The binder in this study covered a surface built from strand edges, a neighbouring helix and a connecting loop. That surface belonged to a DUF4936 family protein from Sphaerotilaceae, and the binder was a nanobody, numbered here sequentially along its chain and not by an antibody scheme. All structures and binding effects were predicted, and none was measured.

The target: MELYIYYRIAESDAQAFAAELDALVPRLTARCPGLRSRWLRRPESRDGMLTIMEIHHHPDGLPAAMVRDIEDLLSSWPASRVGPRHVEAFTELPHSTHPDVHRRSCD

The starting nanobody: QVQLQESGGGLVQPGGSLRLSCAASGSILSGYNTGWYRQPPGKQREWVATINIFGFTQYADSVKGRFAISRDNAKNTVYLQMNDLKPEDTAVYYCNALIPFEDSWGQGTQVTVSS

Modelled complex:
């Protein structure tokens, strides 16, 4: 199971958000050993707002206790967030791709 | 697509309480990010509260400590308990259910807080 979480920040808060993220990552890593997390943005803003995609993955899966630890740290984070934090859960679709597949760039 | 029906609105005095209900059909609400929004007279719709697929809740600052969102999975229903109501809480309240490719809204229920 992987978590895909999205919310918005004001574009003018992008630097404040980056600083909040730099402060968060060590705390999250300490609380959730082995958790792999990414923060992405849409390439373009809309109406002065950026959409942030926050992704959490664990190689051994994402147990309910770890989901609680993530949300305990992040449900009120970041201070720059505008509106709700939307949480989606996905499970990898089974396929027969080679384990070390490196996705080629599309030509 | 999930169908949503709000109820429980009405006229209440300042300091009073109301409980709004959002009954769902066509799909199971616990699989959705479910929330309450409100539209005050002459203003844009604003976010009030959300309960996510794991049951964690979030609130707008203007309602923290006064409003509580909850979900009853057996009844396929989400509630908004509103306490210590103020005139500025007067609005049409909308239930929303959200997943990828589906953004469903109810028709709204009127809440009026007046002496």
């Amino acid at each position: 199971m992987e978590l895909y979480i999205y919310y918005r920040i004001a574009e003018s808060d992008a630097q404040a958000f980056a600083a909040e993220l730099d402060a968060l990552v060590p705390r999250l890593t300490a609380r959730c050993p082995g958790l792999r997390s990414r923060w992405l943005r849409r390439p373009e803003s809309r109406d002065g707002m950026l959409t942030i995609m926050e992704i959490h993955h664990h190689p051994d899966g994402l147990p309910a206790a770890m989901v609680r630890d993530i949300e305990d740290l992040l449900s009120s984070w970041p201070a720059s967030r505008v509106g709700p934090r939307h949480v989606e859960a996905f499970t990898e679709l089974p396929h027969s791709t080679h384990p070390d597949v490196h996705r080629r760039s599309c030509d | 697509q999930v169908q949503l029906q709000e109820s429980g609105g009405g006229l209440v005095q300042p300091g009073g309480s109301l409980r709004l209900s959002c009954a769902a059909s066509g799909s199971i609400l616990s699989g959705y990010n479910t929330g309450w929004y409100r539209q005050p007279p002459g203003k844009q719709r604003e976010w009030v509260a959300t309960i996510n697929i794991f049951g964690f809740t979030q609130y707008a600052d203007s309602v923290k400590g006064r409003f509580a969102i909850s979900r009853d999975n057996a009844k396929n229903t989400v509630y908004l308990q509103m306490n210590d109501l103020k005139p500025e809480d007067t609005a049409v309240y909308y239930c929303n259910a959200l997943i990828p490719f589906e953004d469903s809204w109810g028709q709204g229920t009127q809440v009026t807080v007046s002496s």

At the outset, the nanobody's CDR2 lay across target strand residues V87 to A89 and reached M1, L3 and the helix carrying V67, R68 and E71. CDR1 and CDR3 met the strand around target H86 and E88, while framework W47 rested on target G83 and P84. Each variant was compared with the reference, the best design up to that point, which was initially this nanobody.

With I53→M in CDR2, predicted affinity was far lower. The isoleucine had rested against target E88 and A89, whereas the variant could not be placed reliably on the target. A compact, branched side chain may have suited that strand better than a long, flexible one.

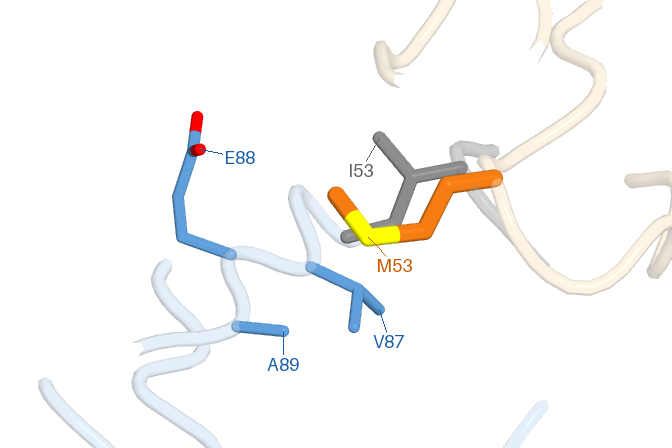
I53→M near target V87, E88 and A89, with the old side chain gray, the new one orange and target residues blue. In every panel, a dashed line is a polar contact in that particular model; only those that persist from model to model count as bonds in the text.

F56→S, also in CDR2, was predicted to weaken binding greatly. The phenylalanine had lain against R68 and E71 of the target helix, long side chains whose carbon stems can support a ring. Serine was presumably too short to cover them, although no dependable complex emerged to show it.

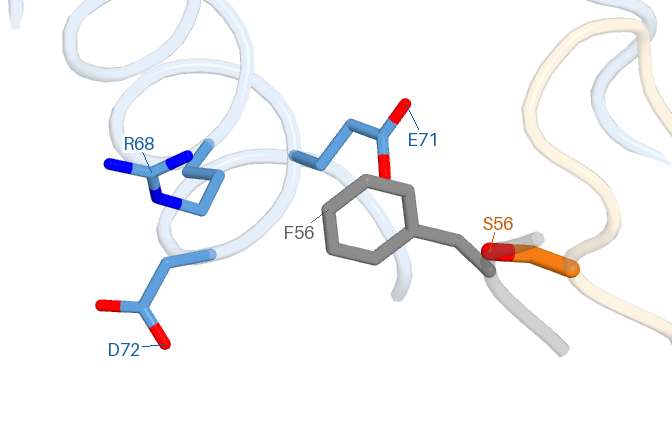
F56→S beside target R68, E71 and D72.

The calculation strongly disfavored N52→L. This CDR2 asparagine had touched target V87, and leucine left the binding geometry uncertain. The two are similar in size, so the polar amide may have mattered even beside a hydrophobic neighbour.

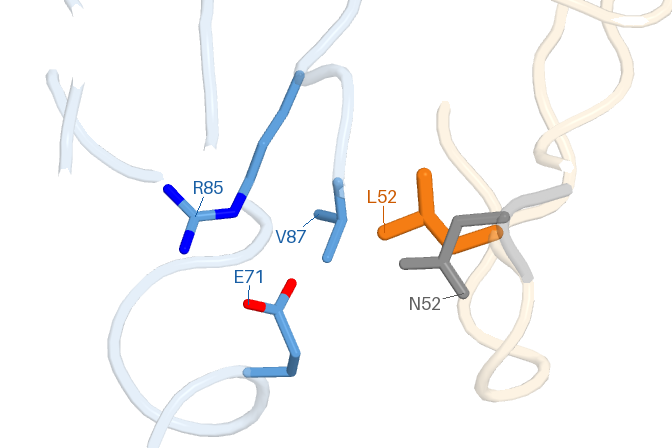
N52→L with target E71, R85 and V87.

For F56→L, predicted affinity was much lower. No trustworthy arrangement replaced the ring's contact with target R68 and E71. Hydrophobicity alone apparently did not suffice at this position.

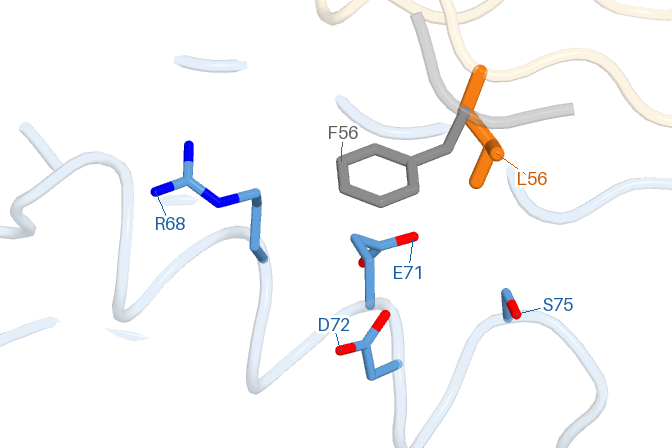
F56→L alongside target R68, E71, D72 and S75.

N33→Y in CDR1 was heavily disfavored by the calculation. The asparagine had nestled against target H86 and V87, hydrogen bonding to the V87 backbone and to E88. The variant had no convincing placement, plausibly because a bulky ring could not reproduce those close polar contacts.

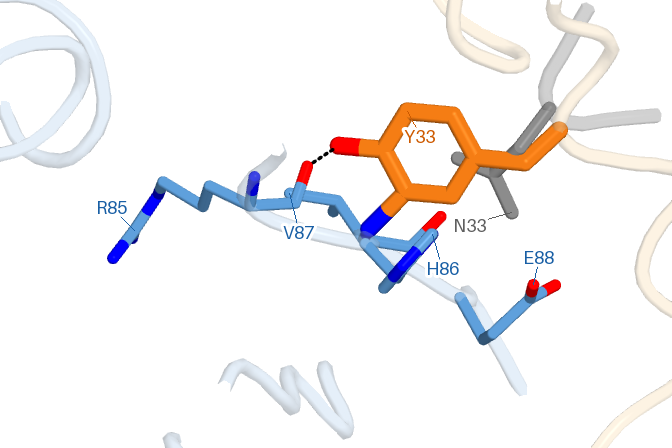
N33→Y next to target R85, H86, V87 and E88.

F56→Y was predicted to weaken binding sharply. Tyrosine added only a hydroxyl to the ring that had covered target R68 and E71, yet the model no longer settled on a complex. The contacts did not explain this sensitivity.

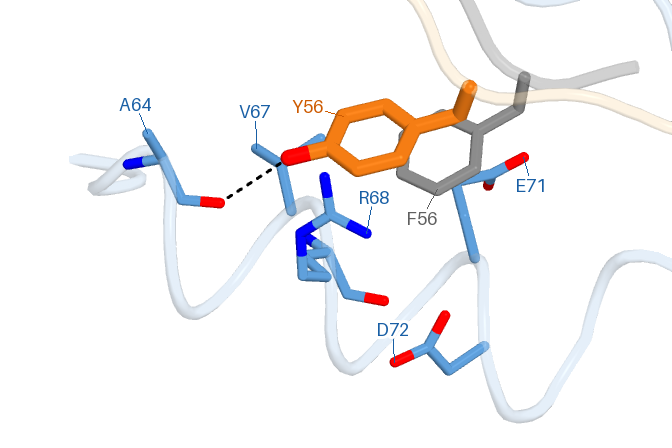
F56→Y with target A64, V67, R68, E71 and D72.

Predicted affinity was far lower after F54→T. This CDR2 phenylalanine had occupied a hydrophobic patch formed by target M1, L3, V67 and V87. The variant's position was uncertain, but a small, partly polar threonine would probably have left much of that patch uncovered.

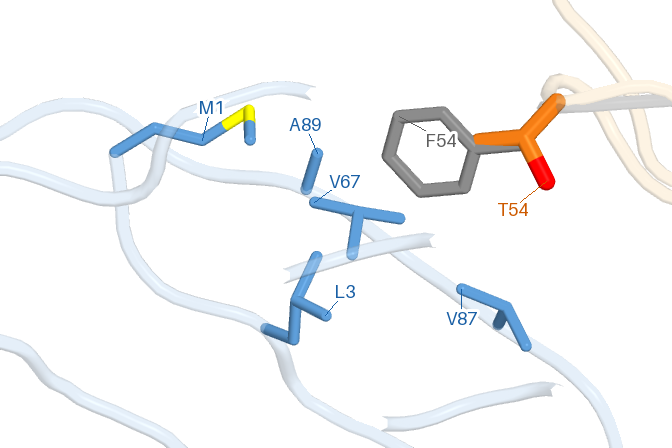
F54→T laid onto the earlier design's pose, among target M1, L3, V67, V87 and A89.

P100→F in CDR3 was favored by the calculation. Proline had simply leaned on target E88, whereas the new residue hydrogen bonded to E88 through its backbone and set its ring against target F90. The nanobody's F101 also gained contact with target Y6 and M53. Proline lacks a backbone NH and restricts the chain, so removing it may have let the loop fit more closely. This variant became the reference.

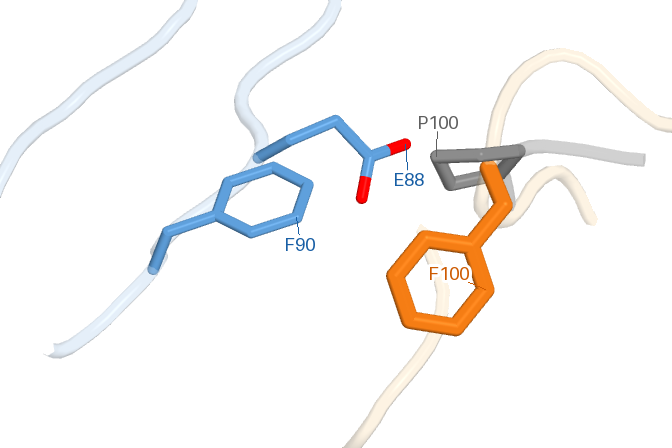
P100→F beside target E88 and F90.

On that background, F54→D was predicted to weaken binding severely. The ring's contacts with target M1, L3, V67 and V87 gave way to a complex too uncertain to interpret. Burying a carboxylate among those nonpolar side chains would be expected to cost its hydration with little in return.

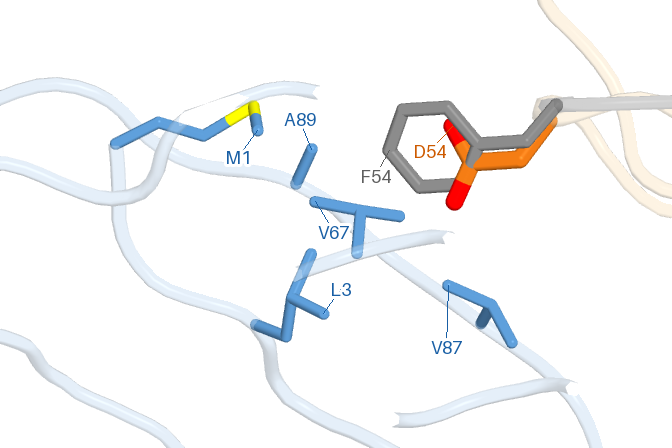
F54→D superimposed on the earlier design's pose, with target M1, L3, V67, V87 and A89.

With F100→S, predicted affinity was higher. Serine kept the backbone hydrogen bond to target E88 but gave up the contact with target F90, and the nanobody's N33 lost its own hydrogen bond to E88. Those losses did not account for the gain, but they suggested that the earlier benefit had come from the backbone more than from the ring. S100 was carried forward.

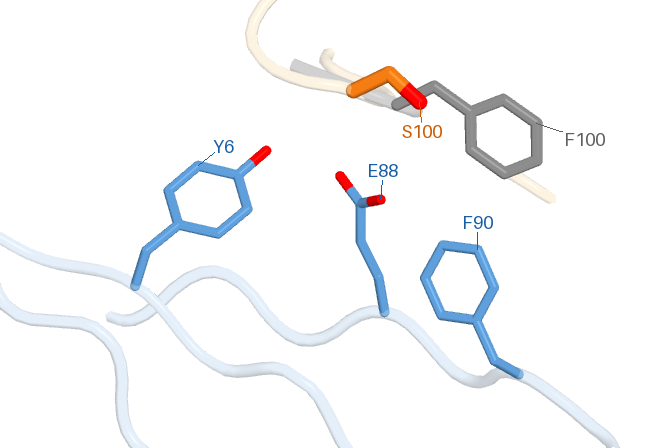
F100→S near target Y6, E88 and F90.

L98→V, in the same loop, was predicted to strengthen binding. Valine touched target Y6 and H86, as leucine had in the reference, and the nanobody's T50 now reached target P84. The shorter side chain may have allowed the surfaces to sit closer together. The new reference carried both V98 and S100.

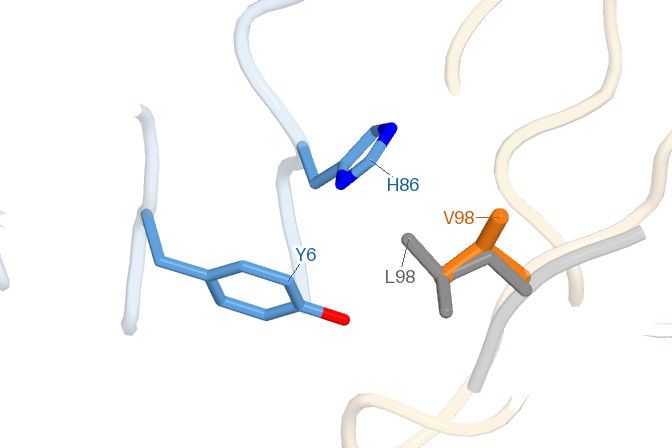
L98→V with target Y6 and H86.

N52→R was strongly disfavored by the calculation. In the reference, the asparagine hydrogen bonded to target E71 as well as touching V87. Arginine formed a salt bridge with E71 but brought its positive charge close to target R85. Meanwhile, the nanobody's F54 lost target V87, and its Q58 lost a hydrogen bond to target R81. Repulsion and crowding probably outweighed the salt bridge. Together with the leucine result, this pointed to a need for a small polar residue.

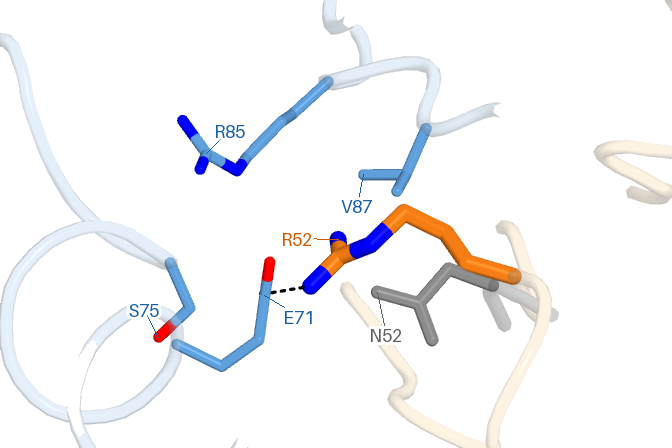
N52→R amid target E71, S75, R85 and V87.

Predicted affinity was much lower for F101→L in CDR3. Phenylalanine had spread across target Y6, T51 and M53, with a backbone hydrogen bond to Y6. Leucine retained only its packing against Y6, and the nanobody's V98 lost touch with that tyrosine. The broad ring seemed to anchor the loop as a whole.

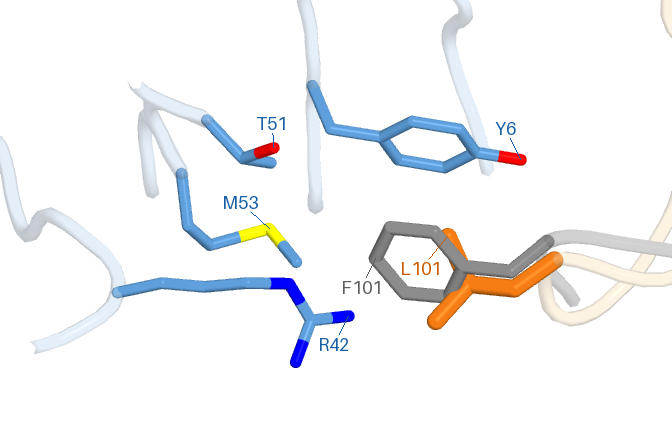
F101→L with target Y6, R42, T51 and M53.

F54→W was predicted to weaken binding. Tryptophan kept the contacts with target M1, L3, V67 and V87 and extended to A89. However, the nanobody's N52 lost target V87, and its I53 lost both V87 and A89. The larger ring apparently gained its reach by displacing its neighbours.

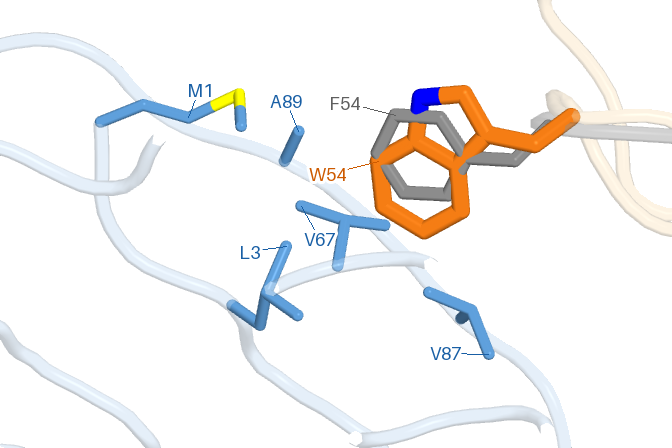
F54→W among target M1, L3, V67, V87 and A89.

After N33→F, predicted affinity was far lower. The ring moved toward target P84 and R85, keeping H86 but abandoning V87 and the hydrogen bond to its backbone. The nanobody's I53 also lost target V87, and V98 lost target Y6 and H86, although F101 gained a backbone hydrogen bond to target E88. As with tyrosine, an aromatic side chain seemed too large for a site where an amide had met the strand's backbone.

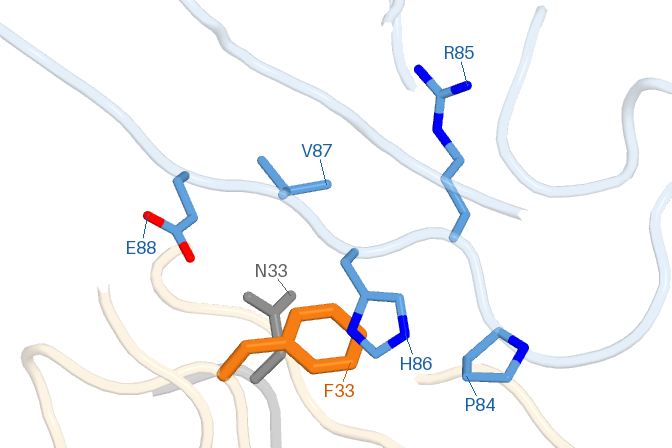
N33→F along target P84, R85, H86, V87 and E88.

T50→W in CDR2 left predicted affinity about the same. Threonine had touched target P84, and tryptophan added H86, while the nanobody's V98 lost target Y6. The gain and loss may have cancelled, and the reference kept its threonine.

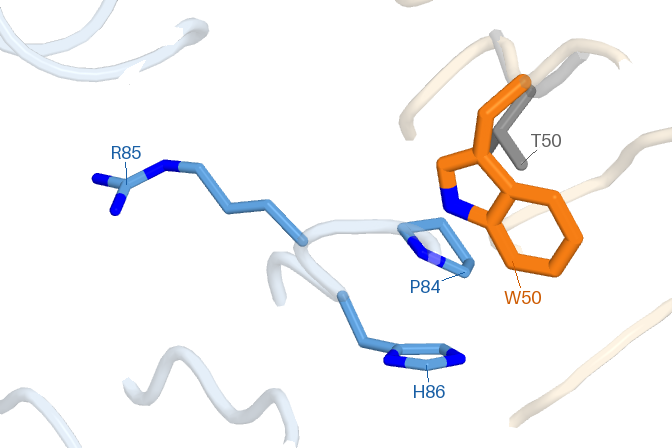
T50→W beside target P84, R85 and H86.

The calculation disfavored F54→L. Leucine held on to target V87 but no longer reached M1, L3 or V67. Among the side chains tried here, phenylalanine appeared to be the one that spanned the patch without disturbing its neighbours.

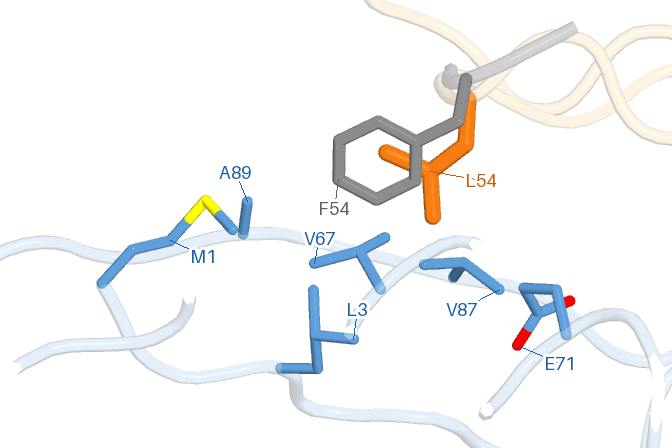
F54→L with target M1, L3, V67, E71, V87 and A89.

V98→Y was predicted to weaken binding. Tyrosine touched the same target residues as valine, Y6 and H86, so the contacts offered no explanation. Since valine had also outperformed leucine, this position may simply have preferred less bulk.

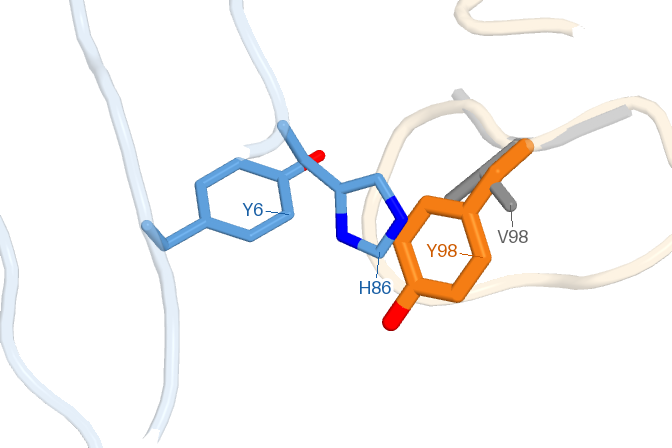
V98→Y near target Y6 and H86.

For F56→R, predicted affinity was essentially unchanged. Arginine lost the ring's contact with target R68, kept E71 and formed a salt bridge with target D72. Its long stem and charge may have supplied a compensation that serine, leucine and tyrosine lacked, though those had been tried on the starting nanobody. The reference retained F56.

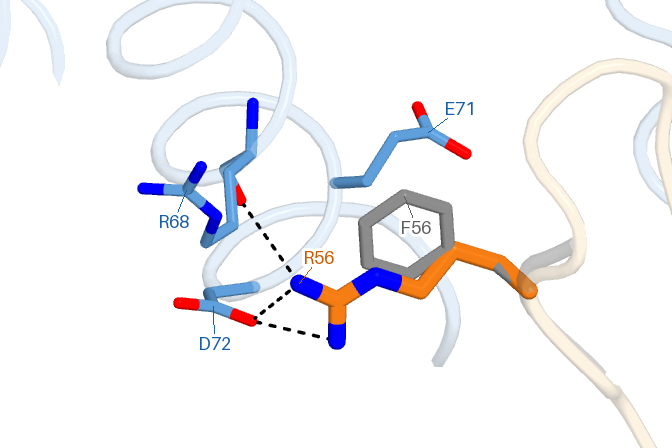
F56→R beside target R68, E71 and D72.

The best design overall differed from the start by L98→V + P100→S, with the serine reached by way of phenylalanine. Its predicted affinity was far higher than that of the starting nanobody, and its interface was modelled with confidence.

Its sequence: QVQLQESGGGLVQPGGSLRLSCAASGSILSGYNTGWYRQPPGKQREWVATINIFGFTQYADSVKGRFAISRDNAKNTVYLQMNDLKPEDTAVYYCNAVISFEDSWGQGTQVTVSS

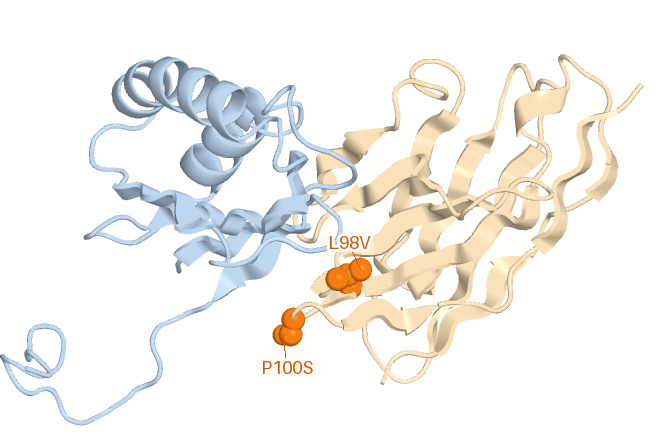
The whole final complex, with the target pale blue, the binder pale orange and the side chains that differ from the start shown as orange spheres.

Taken together, the predictions favored a binder that held the target's strand around H86 to E88, with a phenylalanine on either side. Binder F54 covered the hydrophobic patch of target M1, L3, V67 and V87, where smaller, charged and larger side chains all did worse. Binder F101 covered target Y6, T51 and M53, which leucine could not match.

Between these anchors, the calculation preferred compact residues: asparagine at binder position 33 for the backbone of target V87, asparagine at 52 for target E71, isoleucine at 53 against the strand, and valine at 98 against target Y6 and H86. At binder position 100, it favored a backbone able to hydrogen bond to target E88, with serine the best residue tried. Binder W47 and Q58 held the target loop from R81 to R85 but were never varied. There was some latitude at binder position 50, which accepted tryptophan, and at 56, where arginine matched phenylalanine although serine, leucine and tyrosine did not. The predictions argued against proline at binder position 100, aromatic bulk at 33 or 98, positive charge next to target R85, and any added contact that came at the expense of its neighbours.